The target was a Bacillales protein annotated as polyketide cyclase / dehydrase and lipid transport.

Target sequence: MELSFSNEVIIDCTVARVYEFLRNVENFSSWNYAVMTVEPTGDRKDTYRLTRDLVHSQEIETITVIEARTDQFLHLQAAGGRFDYESKYELTTFENKTILANHVIMKPSGASGILLKMLKGNIQREVNNNLHVLKTLMEENGSTNINAKVCLK

Starting minibinder: KKKKKKKLDLDGLSIWDLIDLLIDVFEEFIKENPEELGDFEAPFDSKIDSSDDDDDDNDDKNLRFLIDLLEYMEEKLEEQRRR

Here is the predicted structure of the unmutated complex.
């Protein structure tokens, strides 16, 4: 069973900078809820160990970059956690900003598919919340004075 | 026994916490109670047709329902194990 949803956010930042940040998969801990660490596994290129710190447990997932097209597209696959999923990011330029579209495909096995079907709207909202954290990070002007110097092209 | 602690500690959980807790419990519950599977599959067809992302109150009600469901399933499984 596959369950999917999409979210979209407009980021006042160039596609090149947004893509660079996303392509560095270790950055995922800075904008995704409950992700403690994302570290290269060391044994394969473009493969990472993601650790999620939850109230009652700690989850470990393996993230693999399936496809990356510079400034356009990033396709991640996650395995080893409670269910397998894929995350696809499409980036397009609009008026010197980035339209970032995220498509998530959840691949549960067994009866957990029914639970995820019940939770799909909630999960979609939480993923959208993560995208808005990413937007805020990309639009932030670092440690310098904040006087309209947000992500310059 | 830690059944009461699980029940008492469910408030304030994120969606990710609920997913982690629910998967194994639900799979065991349906294995032990296969006749109840239909009760969970039927309600979504009509709600999905009218659902909208702008309706955040519906999502919160689903989270409350799932917390209550987890507690119900844990209690029923524990009763069945005491046999």
């Amino acid at each position: 069973m596959e369950l999917s949803f999409s979210n979209e956010v407009i980021i006042d930042c160039t596609v090149a900078r947004v893509y660079e940040f996303l392509r560095n998969v270790e950055n995922f801990s800075s904008w995704n809820y409950a992700v403690m660490t994302v570290e290269p596994t060391g044994d394969r290129k473009d493969t990472y160990r993601l650790t999620r710190d939850l109230v009652h447990s700690q989850e470990i997932e393996t993230i693999t970059v399936i496809e990356a097209r510079t400034d356009q597209f990033l396709h991640l696959q996650a395995a080893g956690g409670r269910f397998d999923y894929e995350s696809k990011y499409e980036l397009t330029t609009f008026e010197n900003k980035t339209i970032l579209a995220n498509h998530v495909i959840m691949k549960p096995s067994g009866a957990s598919g029914i639970l995820l079907k019940m939770l799909k709207g909630n999960i979609q909202r939480e993923v959208n919340n993560n995208l808005h954290v990413l937007k805020t990070l990309m639009e932030e002007n670092g440690s310098t004075n904040i006087n309209a110097k947000v992500c310059l092209k | 026994k830690k059944k009461k602690k699980k029940k008492l500690d469910l408030d304030g959980l994120s969606i990710w916490d609920l997913i982690d807790l629910l998967i194994d419990v639900f799979e065991e519950f349906i294995k032990e109670n296969p006749e109840e599977l239909g009760d969970f599959e039927a309600p979504f067809d009509s709600k999905i047709d009218s659902s909208d992302d702008d309706d955040d109150d519906n999502d919160d009600k689903n989270l409350r329902f799932l917390i209550d469901l987890l507690e119900y399933m844990e209690e029923k499984l524990e009763e069945q194990r005491r046999r």

All structures and binding effects described here were computed, and none were measured.

With L13M+F44W, predicted binding was comparable to the start, which remained the running best. Binder loop residue 13 traded packing on target V55 for a faint touch of H56. In helix 2, the larger W44 kept target M118 and also reached I114, without net benefit.

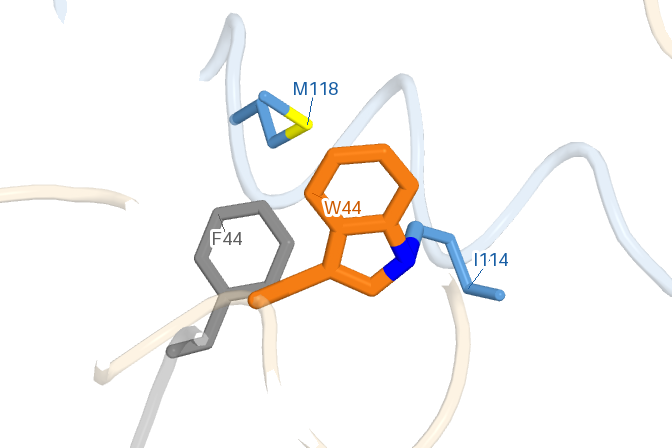
F44W beside target I114 and M118, with the old binder laid onto the new pose, the old side chain gray, the new one orange and target residues blue. Each close-up shows one of several predicted models, with close polar atoms joined by dashes; some don't hold up in repeat predictions, and the text doesn't count them.

The binder carrying D53Q+D56Q was predicted to match the running best and was not kept. Loop position 53 had no steady target contact either way, and D56 in helix 3 had only grazed target R125, so neutralizing them probably removed little.

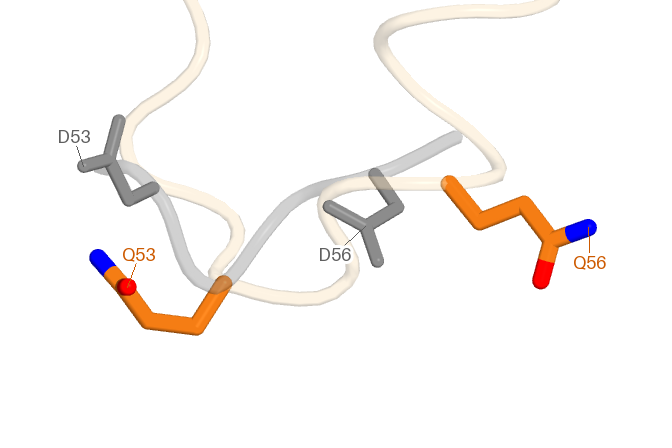
D56Q and D53Q, with the old binder overlaid on the new pose and no target residue near enough to draw.

As a variant of the running best, E27Q+F40Y was an equally effective binder in the model and was set aside. Q27 in helix 1 lost faint contacts around target S112, and Y40 in helix 2 left M118. New contacts elsewhere, including binder F44 on target I114, may have compensated.

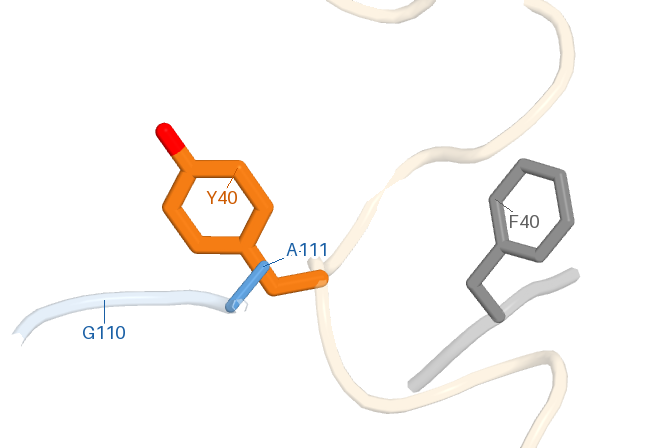
F40Y near target G110 and A111, with the old binder overlaid on the new pose.

With I19Y+D24G+F26W, all in helix 1, binding was expected to be similar, and the running best stood. Y19 left target I123, kept L119 and reached R82, L115 and L116. G24 gave up a salt bridge to target R82, while W26 held A111 and I114 but lost L115. Gains and losses may have cancelled.

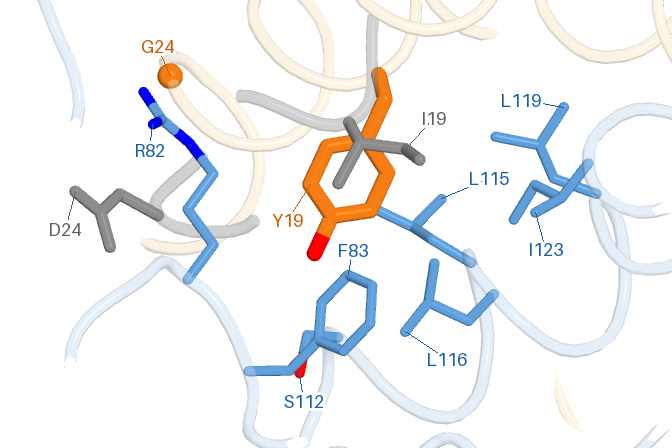
I19Y and D24G among target R82, L115, L116, L119 and I123.

The binder carrying I19L+D59L outperformed the running best in predicted binding and replaced it. L19 kept the same hydrophobic target partners, L119 and I123. In helix 3, D59 had packed on target N122, whereas L59 lay along G121, N122 and R125 and hydrogen-bonded to N122 through the backbone. Leucine plausibly covered this helical surface better than a short acid, although neither mutation was tested alone.

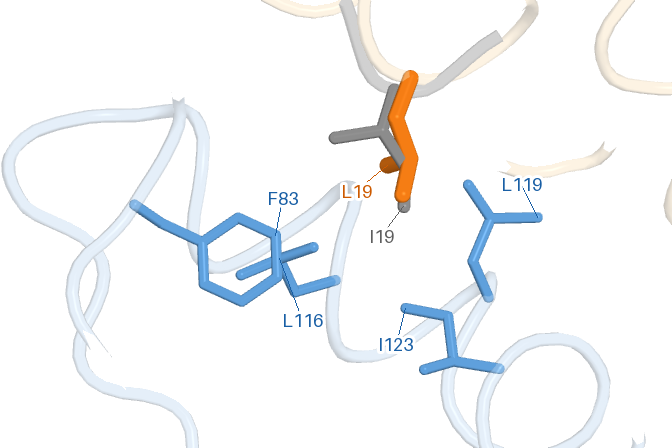
I19L beside target F83, L116, L119 and I123.

K5F+S14F+L59S gave a weaker predicted binder than the running best and was dropped. In the binder's opening loop, F5 lost contact with target Y33, while F14 maintained it. The small S59 only brushed target G121 and N122, and binder D60 lost a salt bridge to target R125. This suggested that helix 3 needed leucine's bulk to sit well.

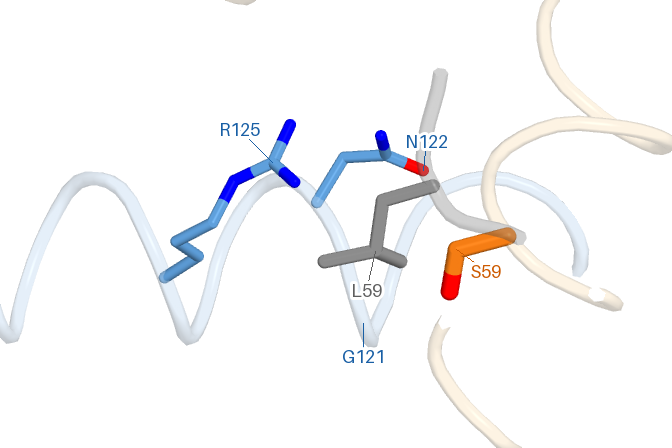
L59S facing target G121, N122 and R125.

With L19M+L59F, binding was likely to be poorer, so both leucines stayed. M19 added target F83 and L116 to its partners. F59 lost target G121 and the backbone hydrogen bond, and the salt bridge from binder D60 disappeared again. Shape at position 59 therefore seemed to matter as well as size, though M19 could have contributed.

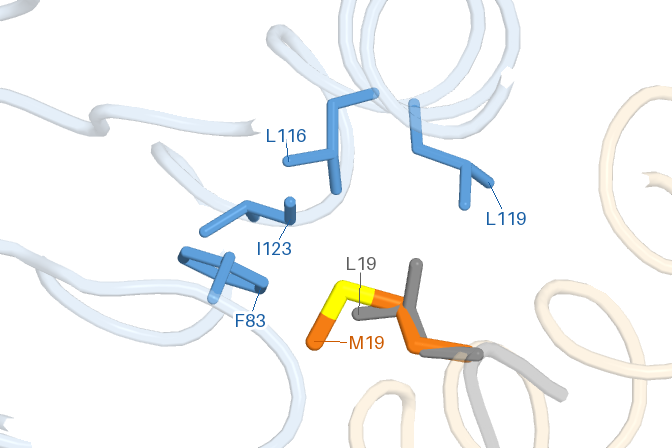
L19M among target F83, L116, L119 and I123.

The binder carrying I23E+D60Q was predicted to underperform the running best and was discarded. E23 in helix 1 still packed on target R82 and S112 and gained a salt bridge to R82, but Q60 lost the one to R125, and the pose shifted. Either that loss or placing a charge at a packed position could have been responsible.

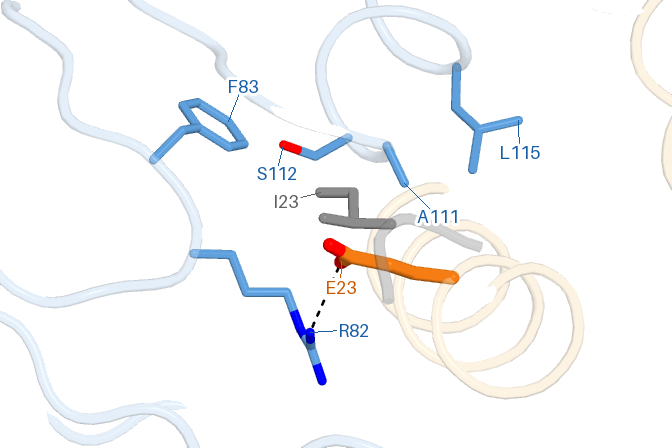
I23E beside target R82, F83, S112 and L115.

D20S+L66G made a stronger predicted binder and became the running best. D20 in helix 1 had packed on target L54, hydrogen-bonded to S57 and formed a salt bridge with R82. S20 instead hydrogen-bonded to target E59 and R82. The aspartate had lain near E59 in the starting model, so a neutral hydroxyl may have relieved repulsion. G66 in helix 3 gave up packing on target M118 and L119, which offered no obvious reason for a gain.

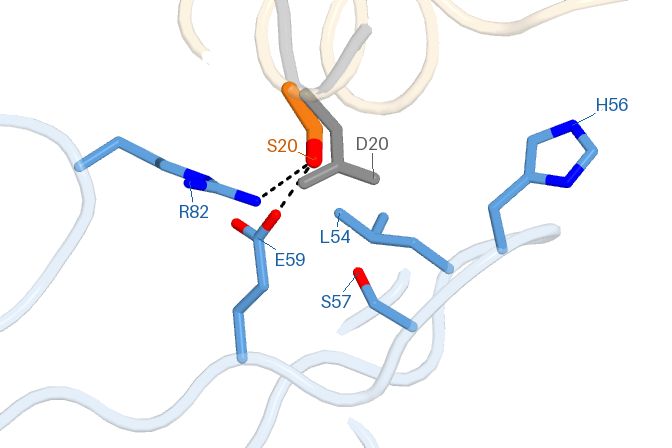
D20S near target L54, S57, E59 and R82.

With L8G+F26L, expected binding was comparable, and neither mutation was retained. Binder loop position 8 made no steady target contact in either form. L26 lost target I114 but kept A111 and L115, suggesting that a smaller hydrophobic side chain could serve here.

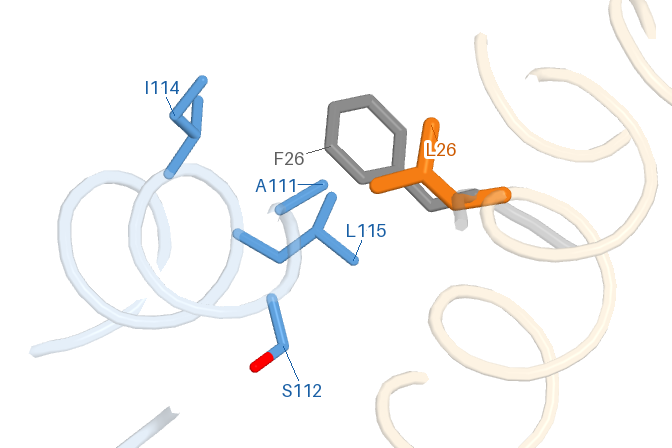
F26L against target A111, S112, I114 and L115.

The binder carrying I15F+P43M+D45E was predicted to beat the running best and took its place. F15 in helix 1 lost target L119 but stayed on N122, I123 and E126. In helix 2, the longer E45 turned a faint contact with target K117 into a salt bridge. Position 43 had no steady target contact before or after, though removing proline may have steadied the helix. The credit could not be divided.

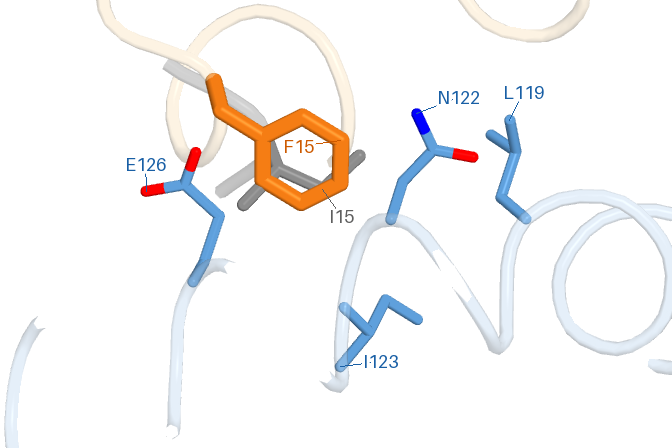
I15F beside target L119, N122, I123 and E126.

As a variant, D24E+I30V was equally effective in the model and was not adopted. Both helix 1 changes preserved the local chemistry: E24 kept the salt bridge to target R82 and added packing there, and V30 still rested on A111.

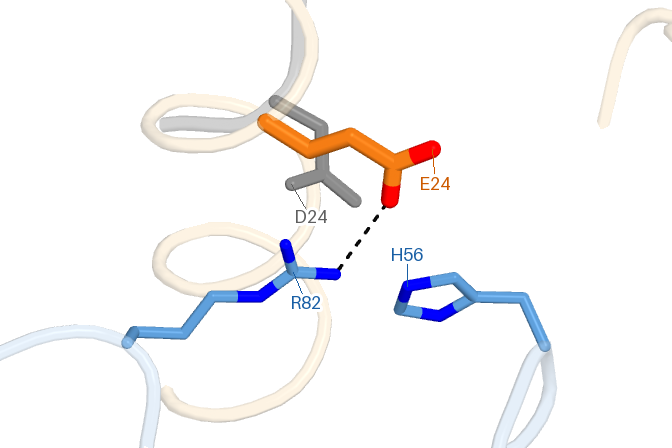
D24E near target H56 and R82.

With L22F+F44V, binding was likely to be comparable, leaving the running best unchanged. F22 in helix 1 firmed up light contacts with target L115 and L119, while the smaller V44 lost L115 but retained I114 and M118. The two changes on this hydrophobic patch may have offset each other.

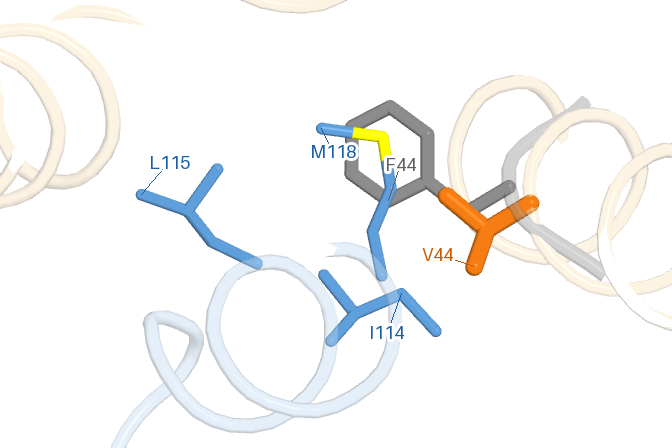
F44V against target I114, L115 and M118.

The binder carrying E27N+E45T matched the running best in prediction and was not kept. N27 lost a hydrogen bond to target S112, T45 lost the salt bridge to K117, and binder S20 lost its hydrogen bonds. The contacts did not explain the tie, which cautioned against crediting the earlier gain to E45.

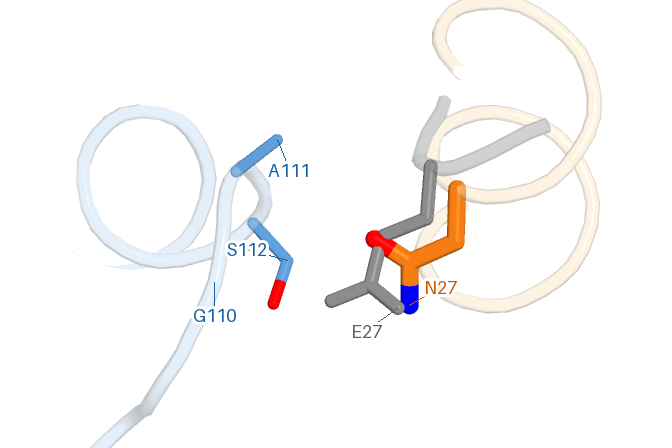
E27N near target G110, A111 and S112.

L19Y+F26M+E41L produced a far weaker predicted binder and was rejected. Y19 left target I123, kept L116 and reached F83, L115 and L119. M26 lost target S112 and I114, and L41 in helix 2 also lost I114. Tyrosine at 19 had been tolerated in an earlier combination, so it could not simply be blamed, and thinner coverage of I114 may have contributed.

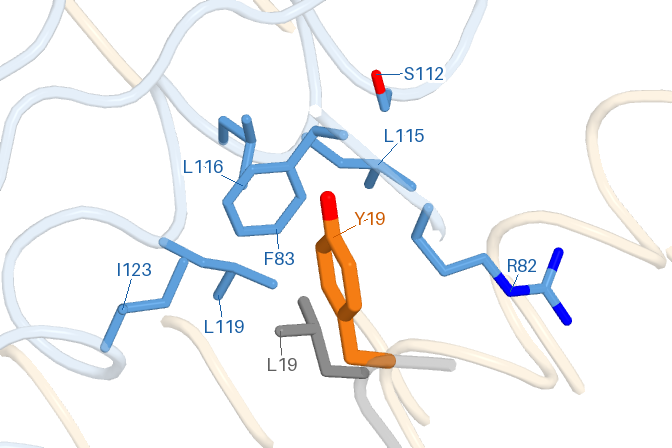
L19Y among target F83, L115, L116, L119 and I123.

With F15W+D60Q, binding was expected to be much poorer, and the running best stood. W15 retained its target partners, but neighbouring binder W16 lost target I123 and E126, perhaps through crowding. Q60 again broke the salt bridge to target R125. Both rounds containing D60Q had fared worse, implicating that charge without isolating it.

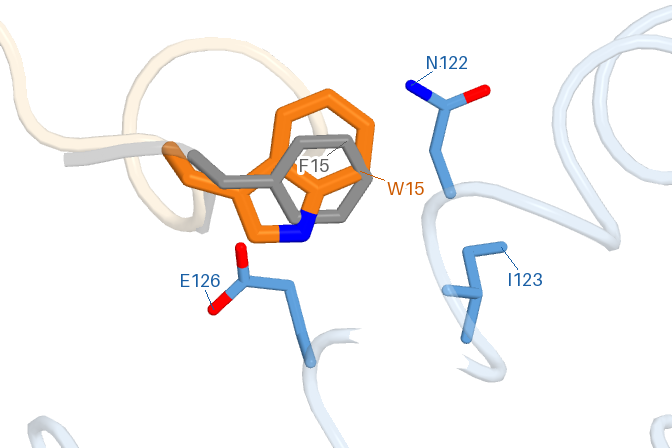
F15W beside target N122, I123 and E126.

The binder carrying F15I+F26A fell far below the running best in predicted binding and was dropped. I15 regained target L119, while A26 lost A111, S112 and I114 and only grazed L115. Isoleucine at 15 had served in earlier designs, so the missing bulk at 26 seemed the likelier cause, though the reversion may have added to it.

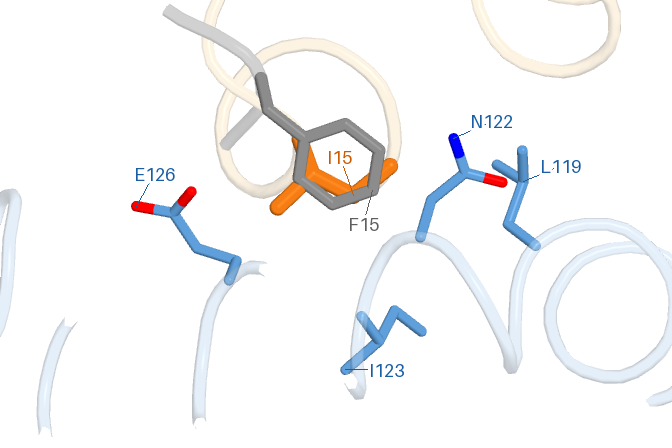
F15I beside target L119, N122, I123 and E126.

The best design overall carried I15F+I19L+D20S+P43M+D45E+D59L+L66G. It was predicted to bind far better than the start, with a confidently modelled interface.

Final sequence: KKKKKKKLDLDGLSFWDLLSLLIDVFEEFIKENPEELGDFEAMFESKIDSSDDDDDDNLDKNLRFGIDLLEYMEEKLEEQRRR

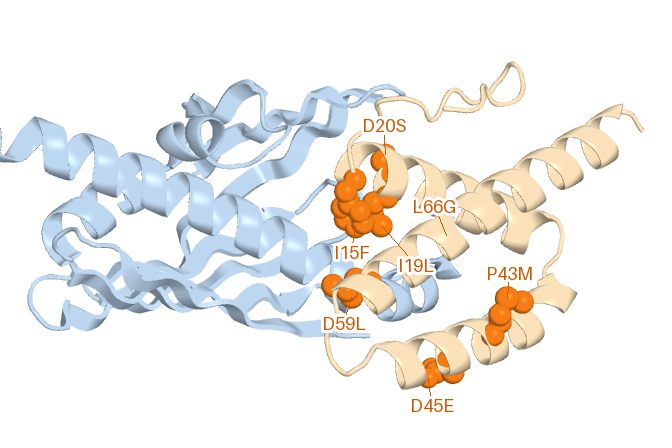
The final complex, with the target pale blue, the binder pale orange and side chains changed from the start as orange spheres.

The predictions favored hydrophobic coverage of the target's helical surface from A111 to E126. Binder F15 and W16 covered I123 and E126, with W16 also on Y33. Binder L19 and I23 met L116, F26 and F44 covered I114 and L115, and L59 lay along G121, N122 and R125. Positions 26 and 44 tolerated several hydrophobic sizes in the combinations tried, while leucine looked best suited to 59.

Around that core, the models favored a small neutral hydrogen-bonding residue at binder 20, facing target E59 and R82, and an acid at binder 60 for target R125. Acids at binder 24 and 45 paired with target R82 and K117 but appeared more dispensable. The changes to avoid, each seen only in combination, were tryptophan at binder 15, charge at 23, alanine at 26, serine or phenylalanine at 59, loss of the acid at 60, and L19Y+F26M+E41L together.